# A minibinder against an Escherichia coli ATP-binding protein

The starting design is a 66-residue minibinder that lays its first strand alongside a strand of the target and rests its later strands against a helical surface. The target is an ATP-binding protein from Escherichia coli, possibly a single domain of it.

Target: IINYNNKIKIKYDILSAIVDIVYNLVNNAIKYSLLHPSNVNIEIECIADKTTNKVSIEVRNDCLAVCNYEEKNQELIKYSAPVSSENLRSLMQREGGNTGIARVKSAIRYELNAREEVTLRYLSENNFSATASFRNAKGLIYD

Starting design: SSSRAARSRTRVQPELVRNPDGEAVAVRYELELEVADGRRHRLELRVVLDDDGRIRSSSLREIGRR

Predicted starting complex, target first:
């Protein structure tokens, strides 16, 4: 019997890690759009580039208008900063939520054994983008 | 020359889930992921709503596979 819910037993299963990444990015898109969940439109784009050996997963969503969204983008730069293993573990244990990006970083770092790159930004006052990228070790991901 | 990048783009629209009395109790999103071998994995993200229409919980499961 295969146990899909045991992360230790599935650390070789790249599909599980991709599912974790997509889930957390989409959940964040819905949660932080400030729209009713039934009104949040989402687009997911995955790019695997053999030349750079890089895989990118982007989740874009509509959202309630954000005045001065370019200023908000400056605050979001912090999510692209390197995070130590100790700090990443602490971020994932926070009460009150807001752990989704930390969980994305953890999935890339520990399940895919790759260096994560995460970028959050508003594309316009009504559109948000979250991108998780990592270098594709041979045989991990092809699209 | 040719492009060496593989690209997959999916639009995901919310779908209301109603109980037999017609009340909205959840929102579902159906995701489809295509992996390198050409297989497609269908996933359901289910967002359960409270009485005010806010998110109570969410869950993810694979559908159409065992």
């Amino acid at each position: 019997i295969i146990n899909y819910n045991n992360k230790i037993k599935i650390k070789y299963d790249i599909l599980s890690a991709i599912v974790d990444i997509v889930y957390n990015l989409v959940n964040n898109a819905i949660k932080y759009s400030l729209l009713h969940p039934s009104n949040v439109n989402i687009e997911i784009e995955c790019i695997a580039d053999k030349t750079t050996n890089k895989v990118s997963i982007e989740v874009r969503n509509d959202c309630l208008a954000v005045c001065n969204y370019e200023e908000k983008n400056q605050e979001l730069i912090k999510y692209s900063a390197p995070v130590s293993s100790e700090n990443l573990r602490s971020l994932m244990q926070r009460e009150g939520g807001n752990t989704g990006i930390a969980r994305v970083k953890s999935a890339i770092r520990y399940e895919l054994n790759a260096r994560e790159e995460v970028t959050l930004r508003y594309l316009s006052e009504n559109n948000f983008s979250a991108t998780a990228s990592f270098r594709n070790a041979k045989g991990l991901i092809y699209d | 020359s040719s492009s060496r990048a593989a690209r997959s783009r999916t639009r995901v629209q919310p779908e209301l889930v109603r109980n037999p009395d017609g009340e909205a109790v959840a929102v579902r999103y159906e995701l489809e992921l295509e992996v390198a071998d050409g297989r497609r994995h269908r996933l359901e993200l289910r967002v359960v709503l409270d009485d005010d229409g806010r998110i109570r919980s969410s869950s993810l499961r694979e559908i159409g596979r065992r």

Binder A6, S8, T10 and V12 form backbone hydrogen bonds with target A48, C46, I44 and I42. Between them, binder R7, R9 and R11 make salt bridges to the acidic patch of target E43 and E45. Binder L43, L45 and L60 cover the helical face bearing target V19, Y23 and V26.

All structures here are computed, and every effect on binding is estimated from those models rather than measured. Each mutant is made from and compared with the template, the best design so far. Edits always refer to the binder.

## 1. R11L

R11L is predicted to be harmless but brings no gain, so the template stays. The first-strand arginine lies against target E43 and forms a salt bridge with it, whereas leucine only grazes target I42 and E43. The bridge seems dispensable, perhaps because binder R9 also pairs with that glutamate.

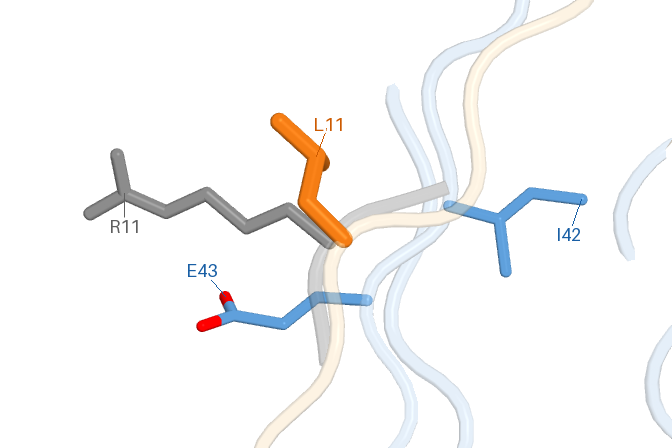
R11L is shown with the old side chain in gray, the new one in orange, and target I42 and E43 in blue. Here and below, any dashes link polar atoms that lie close in one sampled model; some don't hold up in repeat predictions, and the text doesn't count them.

## 2. V27I

With V27I, computed binding goes down. The valine, in the third strand, rests on target loop residues P37 and S38. Isoleucine's extra carbon may crowd a close fit, but the mutant cannot be placed reliably on the target, so this remains conjecture.

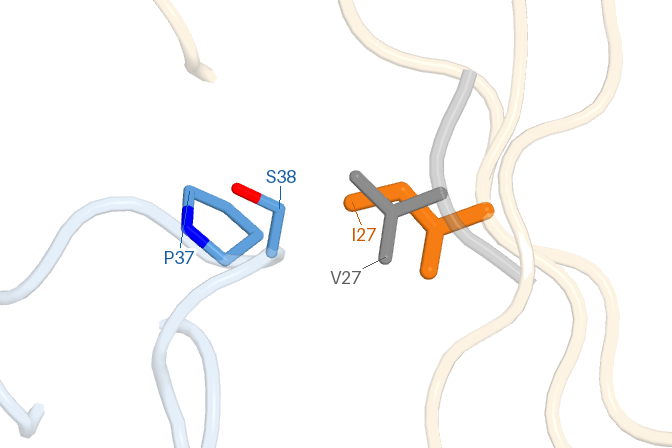
V27I is shown beside target P37 and S38.

## 3. L33K

L33K is predicted to be harmful. The third-strand leucine lightly touches target V19, and the lysine mutant has no dependable binding geometry. A plausible cause is the cost of bringing a charge out of water toward a nonpolar surface.

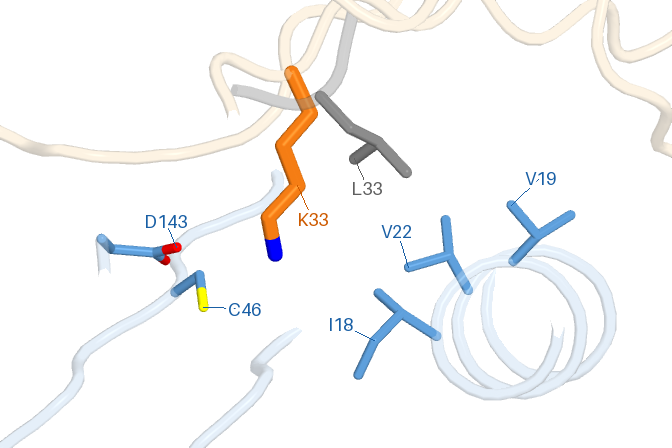
L33K is overlaid on the earlier design's pose, with target I18, V19, V22, C46 and D143.

## 4. R4E+L31H

R4E+L31H is predicted to destabilize the complex. In the template, binder loop residue R4 brushes target K50 and T51, while third-strand L31 just reaches target V22 and I44. The mutant's placement is uncertain, and the charge reversal cannot be separated from the loss of a hydrophobic side chain.

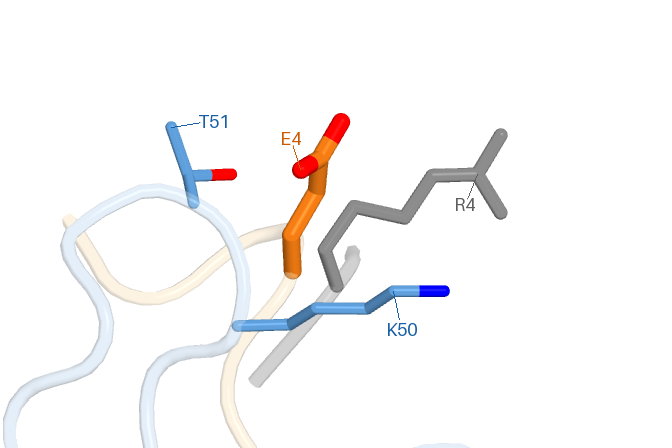
R4E is shown with target K50 and T51.

## 5. S8T+L31R

Computed binding goes down with S8T+L31R. Binder S8 ordinarily pairs with the backbone of target C46, but this mutant yields no trustworthy model of its contacts. Like the preceding pair, it puts a polar residue at binder position 31, which casts suspicion on that change without clearing S8T.

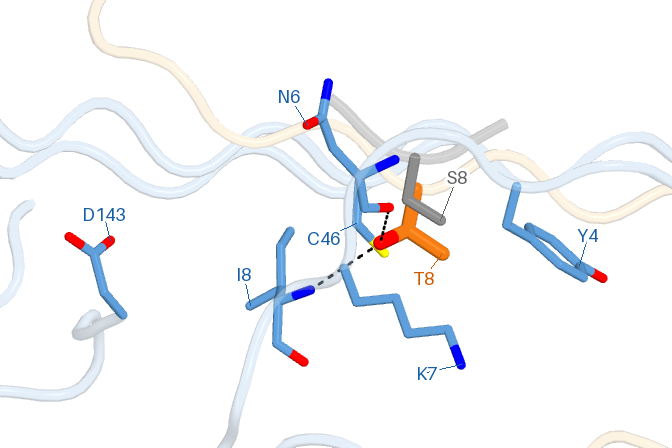
S8T is shown among target Y4, N6, K7, I8, C46 and D143.

## 6. L43F

L43F is predicted to stabilize the complex, and the mutant becomes the template. Both side chains reach from the fourth strand to target V19. The gains appear nearby: binder L33 now lies against target I10 and L15, and binder V35 against target Y12. The larger ring may fill out the hydrophobic cluster and help its neighbors settle.

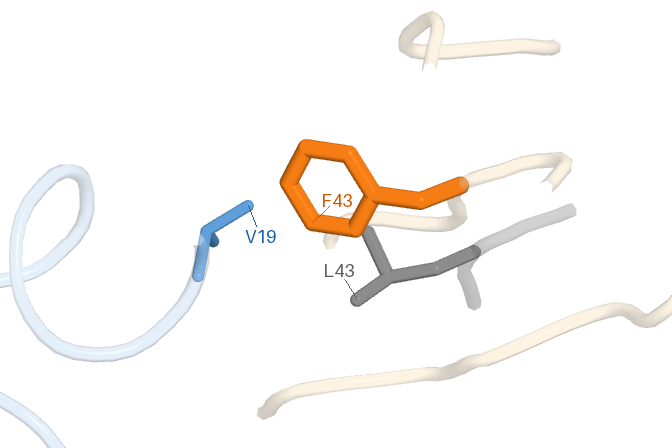
L43F is shown with target V19.

## 7. R4A

R4A is predicted to be harmless, without enough benefit to be kept. Arginine skims target A48, K50 and T51, whereas alanine nestles against target K50 and forms a backbone hydrogen bond with it. Meanwhile, packing is lost between binder R11 and target E43, and between binder L33 and target I10. These changes may cancel.

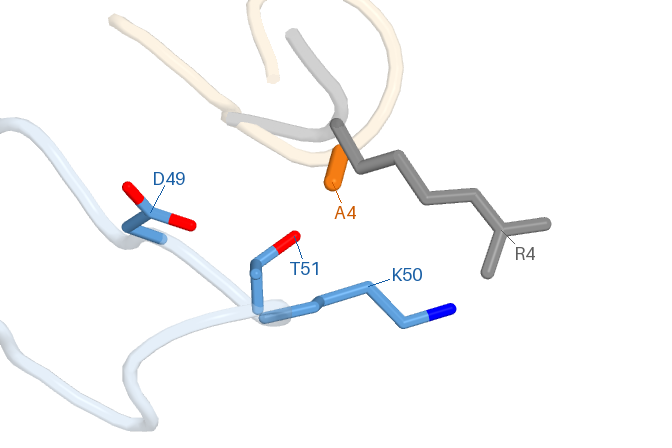
R4A is shown beside target D49, K50 and T51.

## 8. A5D

A5D is predicted to be harmful. The first-strand alanine sits against target D49, and aspartate puts a second negative charge close to that residue. Repulsion between the carboxylates is the likely explanation.

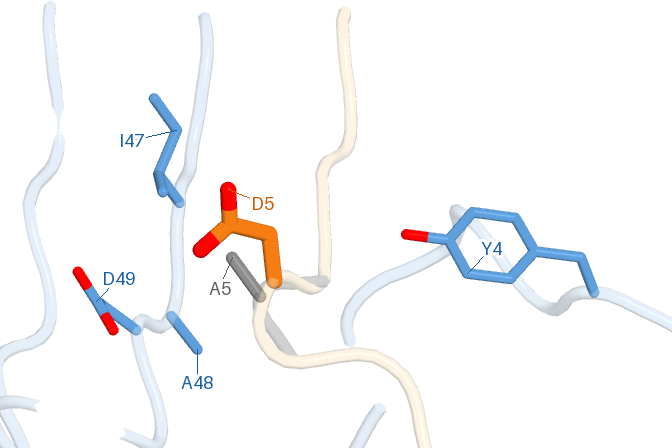
A5D is shown with target Y4, I47, A48 and D49.

## 9. R7Y

R7Y sends computed binding down. This first-strand arginine forms a salt bridge with target E45 and leans on target I47. Tyrosine could supply nonpolar surface but not the positive charge. That may account for the loss, although the mutant's position is too uncertain to show it.

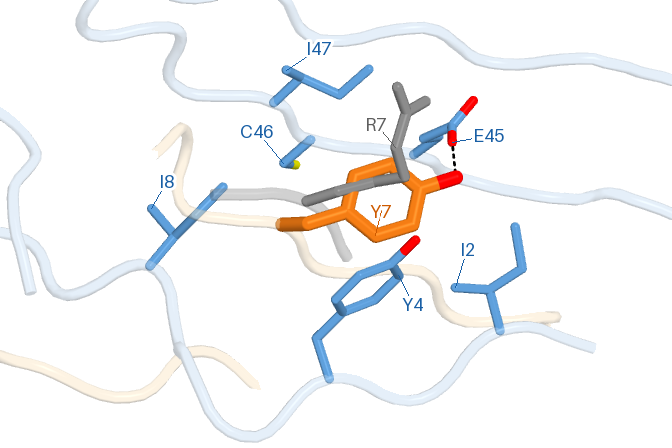
R7Y is shown among target I2, Y4, I8, E45, C46 and I47.

## 10. T10Q

T10Q is predicted to be helpful and joins L43F in the template. Glutamine keeps the first-strand backbone hydrogen bond to target I44 and adds packing against the same residue. Although its tip is polar, its methylene groups probably reach nonpolar surface that the shorter threonine misses.

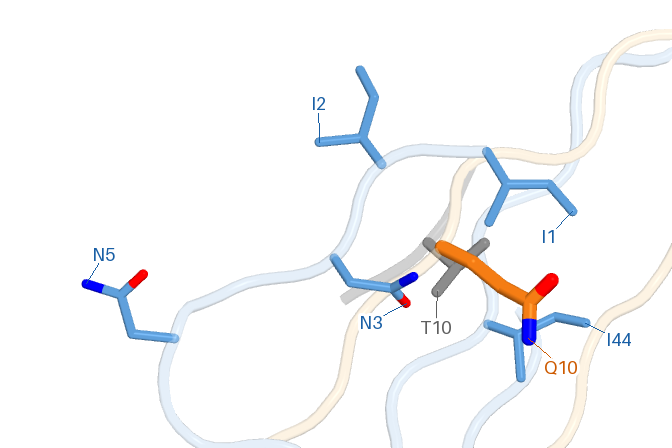
T10Q is shown with target I1, I2, N3, N5 and I44.

## 11. Q10Y

With Q10Y, computed binding goes down sharply. Tyrosine preserves both interactions with target I44 and adds contact with target N3 and N6. Elsewhere, however, binder A6, P14 and L33 lose their packing against target D143, V40 and I10, respectively. The rigid ring may gain its local contacts by displacing the wider interface.

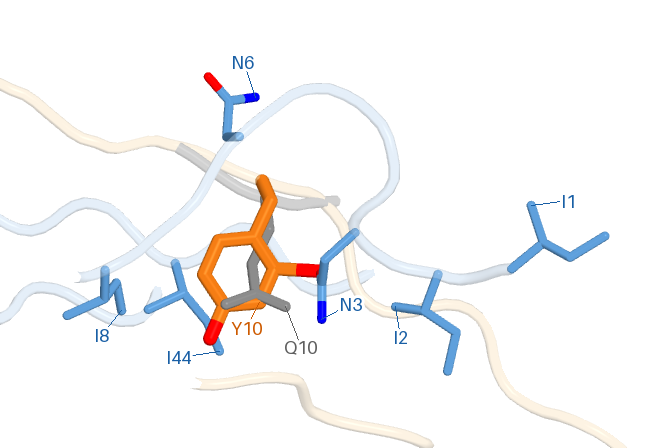
Q10Y is shown among target I1, I2, N3, N6, I8 and I44.

## 12. L33M

L33M leaves computed binding about level, and leucine stays. Methionine retains the contacts with target I10, L15 and V19 and extends to target V22, to no evident advantage. Taken with L33K, this suggests that hydrophobic character matters more here than exact shape.

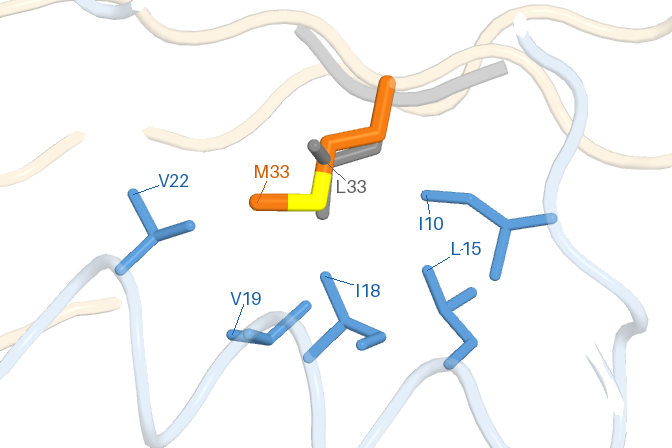
L33M is shown with target I10, L15, I18, V19 and V22.

## 13. F43V

F43V is predicted to destabilize the complex greatly. Phenylalanine covers target V19, but valine makes no lasting contact with the target, and binder Q10 also loses its packing against target I44. The order of valine, leucine and phenylalanine suggests that this site rewards hydrophobic size and reach.

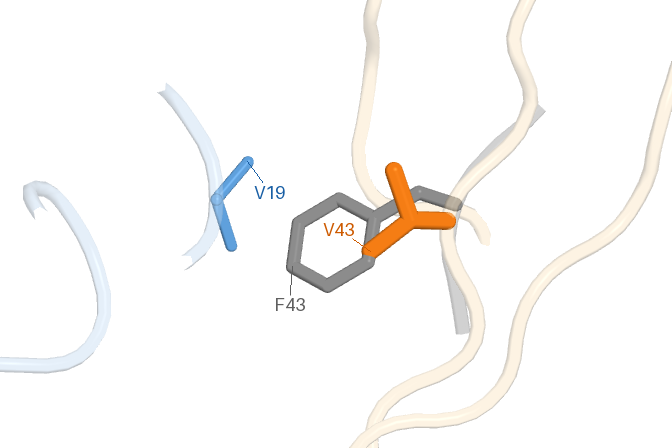
F43V is shown beside target V19.

## 14. S58L

S58L is predicted to be very harmful. The fifth-strand serine hydrogen-bonds to target Y23 and N27, with a further bond from its backbone to that tyrosine. Leucine trades these for packing against target N27 and K31, while binder A6 loses its hold on target D143. This polar spot on the helix appears to need a small hydrogen-bonding partner.

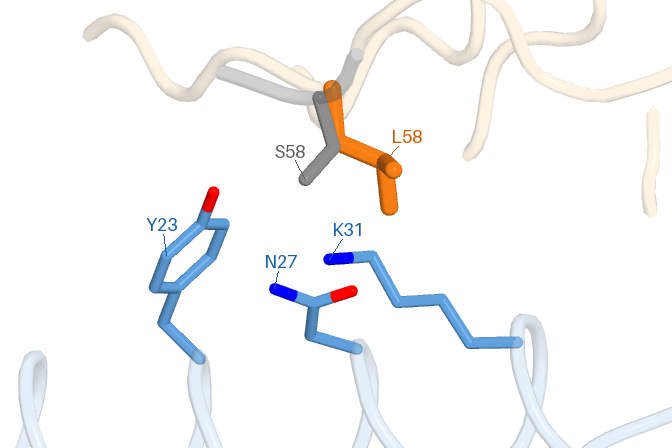
S58L is shown with target Y23, N27 and K31.

## 15. L16P+A36D

Computed binding goes up greatly with L16P+A36D, and both edits enter the template. In the second strand, proline settles against target S38, which leucine hardly reaches. In the loop, aspartate keeps alanine's backbone hydrogen bond to target I10, adds packing with target I10 and K11, and hydrogen-bonds to the backbone of target Y12. A short carboxylate is well suited to accepting such a bond from a backbone amide.

Binder R9, E32 and H41 also gain packing with target E45, I1 and Y12, respectively, while binder L33 loses it with target V19. This mutant alone cannot divide the credit between the edits.

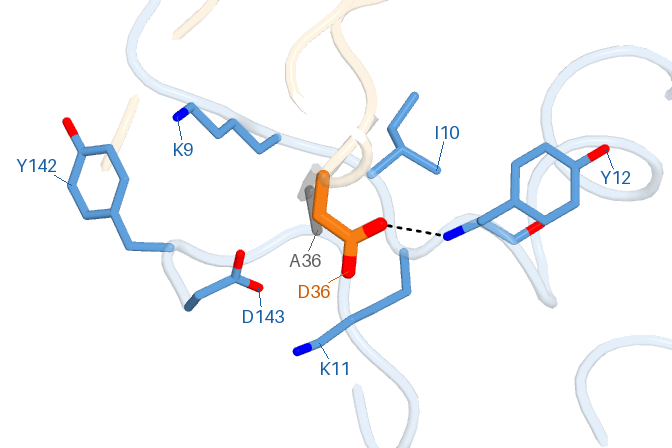
A36D is shown among target K9, I10, K11, Y12, Y142 and D143.

## 16. E30T+L31Q

E30T+L31Q is predicted to be harmful. In the third strand, threonine gives up glutamate's faint contact with target I1, while glutamine presses on target I44 more than leucine does. Binder L33, F43 and L60 gain helical contacts, but binder I55 loses its packing with target P37. These mixed changes do not explain the result. Every polar replacement of binder L31 has accompanied a predicted loss, though always alongside another edit.

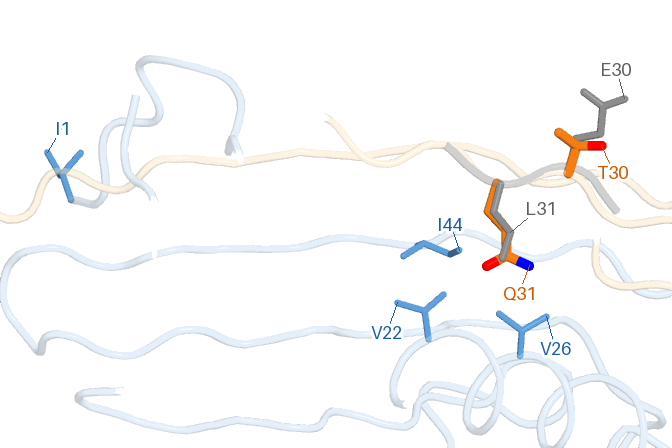
L31Q and E30T are shown with target I1, V22, V26 and I44.

## 17. P16A

P16A is predicted to be harmless, and with nothing gained the template keeps proline. Alanine loosens the contact with target S38, while binder D36 picks up packing against target Y142. Since proline is dispensable, A36D probably supplies much of the earlier pair's gain, although removing binder L16 could also contribute.

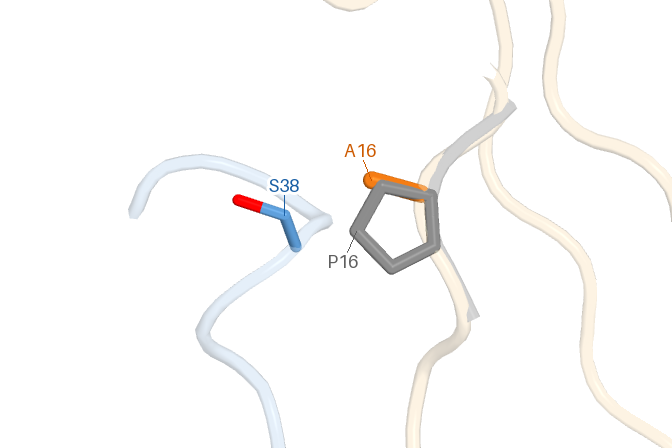
P16A is shown beside target S38.

## 18. Q13R

Computed binding is essentially unchanged by Q13R, which is not carried forward. Either residue in this binder loop makes only glancing contact with target N41. Binder L31 gains packing against target I44 without apparent benefit.

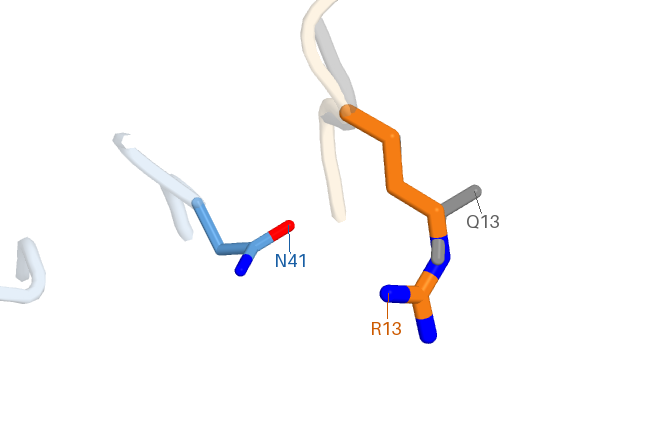
Q13R is shown with target N41.

## The resulting design and what the target favors

The best design is mutant 15, which carries T10Q+L16P+A36D+L43F. It is predicted to bind far better than the starting design, and its interface is modelled with confidence.

Final design: SSSRAARSRQRVQPEPVRNPDGEAVAVRYELELEVDDGRRHRFELRVVLDDDGRIRSSSLREIGRR

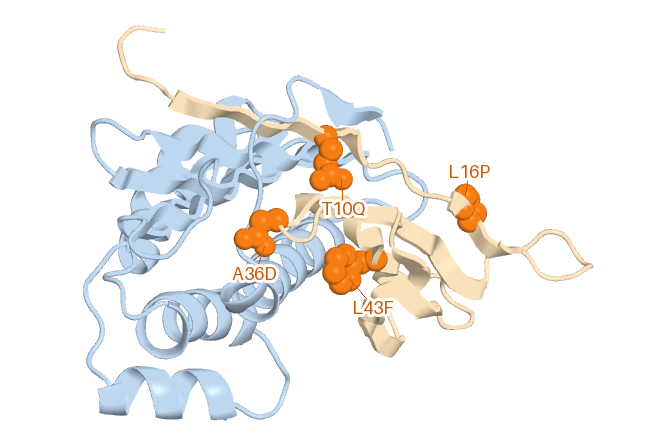
The whole final complex is shown with the target in pale blue, the binder in pale orange, and side chains that differ from the start as orange spheres.

The predictions favor a binder whose first strand pairs with the backbone of target I42 to A48 and, on its other side, with the target's N-terminal segment. Binder R7 and R9 supply positive charge opposite target E43 and E45. Binder position 10 does best with flexible glutamine against target I44.

On the helical face, they favor a large hydrophobic residue at binder position 43 over target V19, leucine or methionine at binder 33, and a small hydrogen-bonding serine at binder 58 beside target Y23 and N27. Aspartate at binder 36 probably secures the target segment from I10 to Y12. Binder positions 4, 11, 13 and 16 tolerate the single edits tried.

The changes to avoid in the binder, according to these models, are an acid at 5 beside target D49, tyrosine at 7 or 10, extra bulk at 27, lysine at 33, a small side chain at 43 and leucine at 58. Less certainly, they also favor keeping binder position 31 hydrophobic.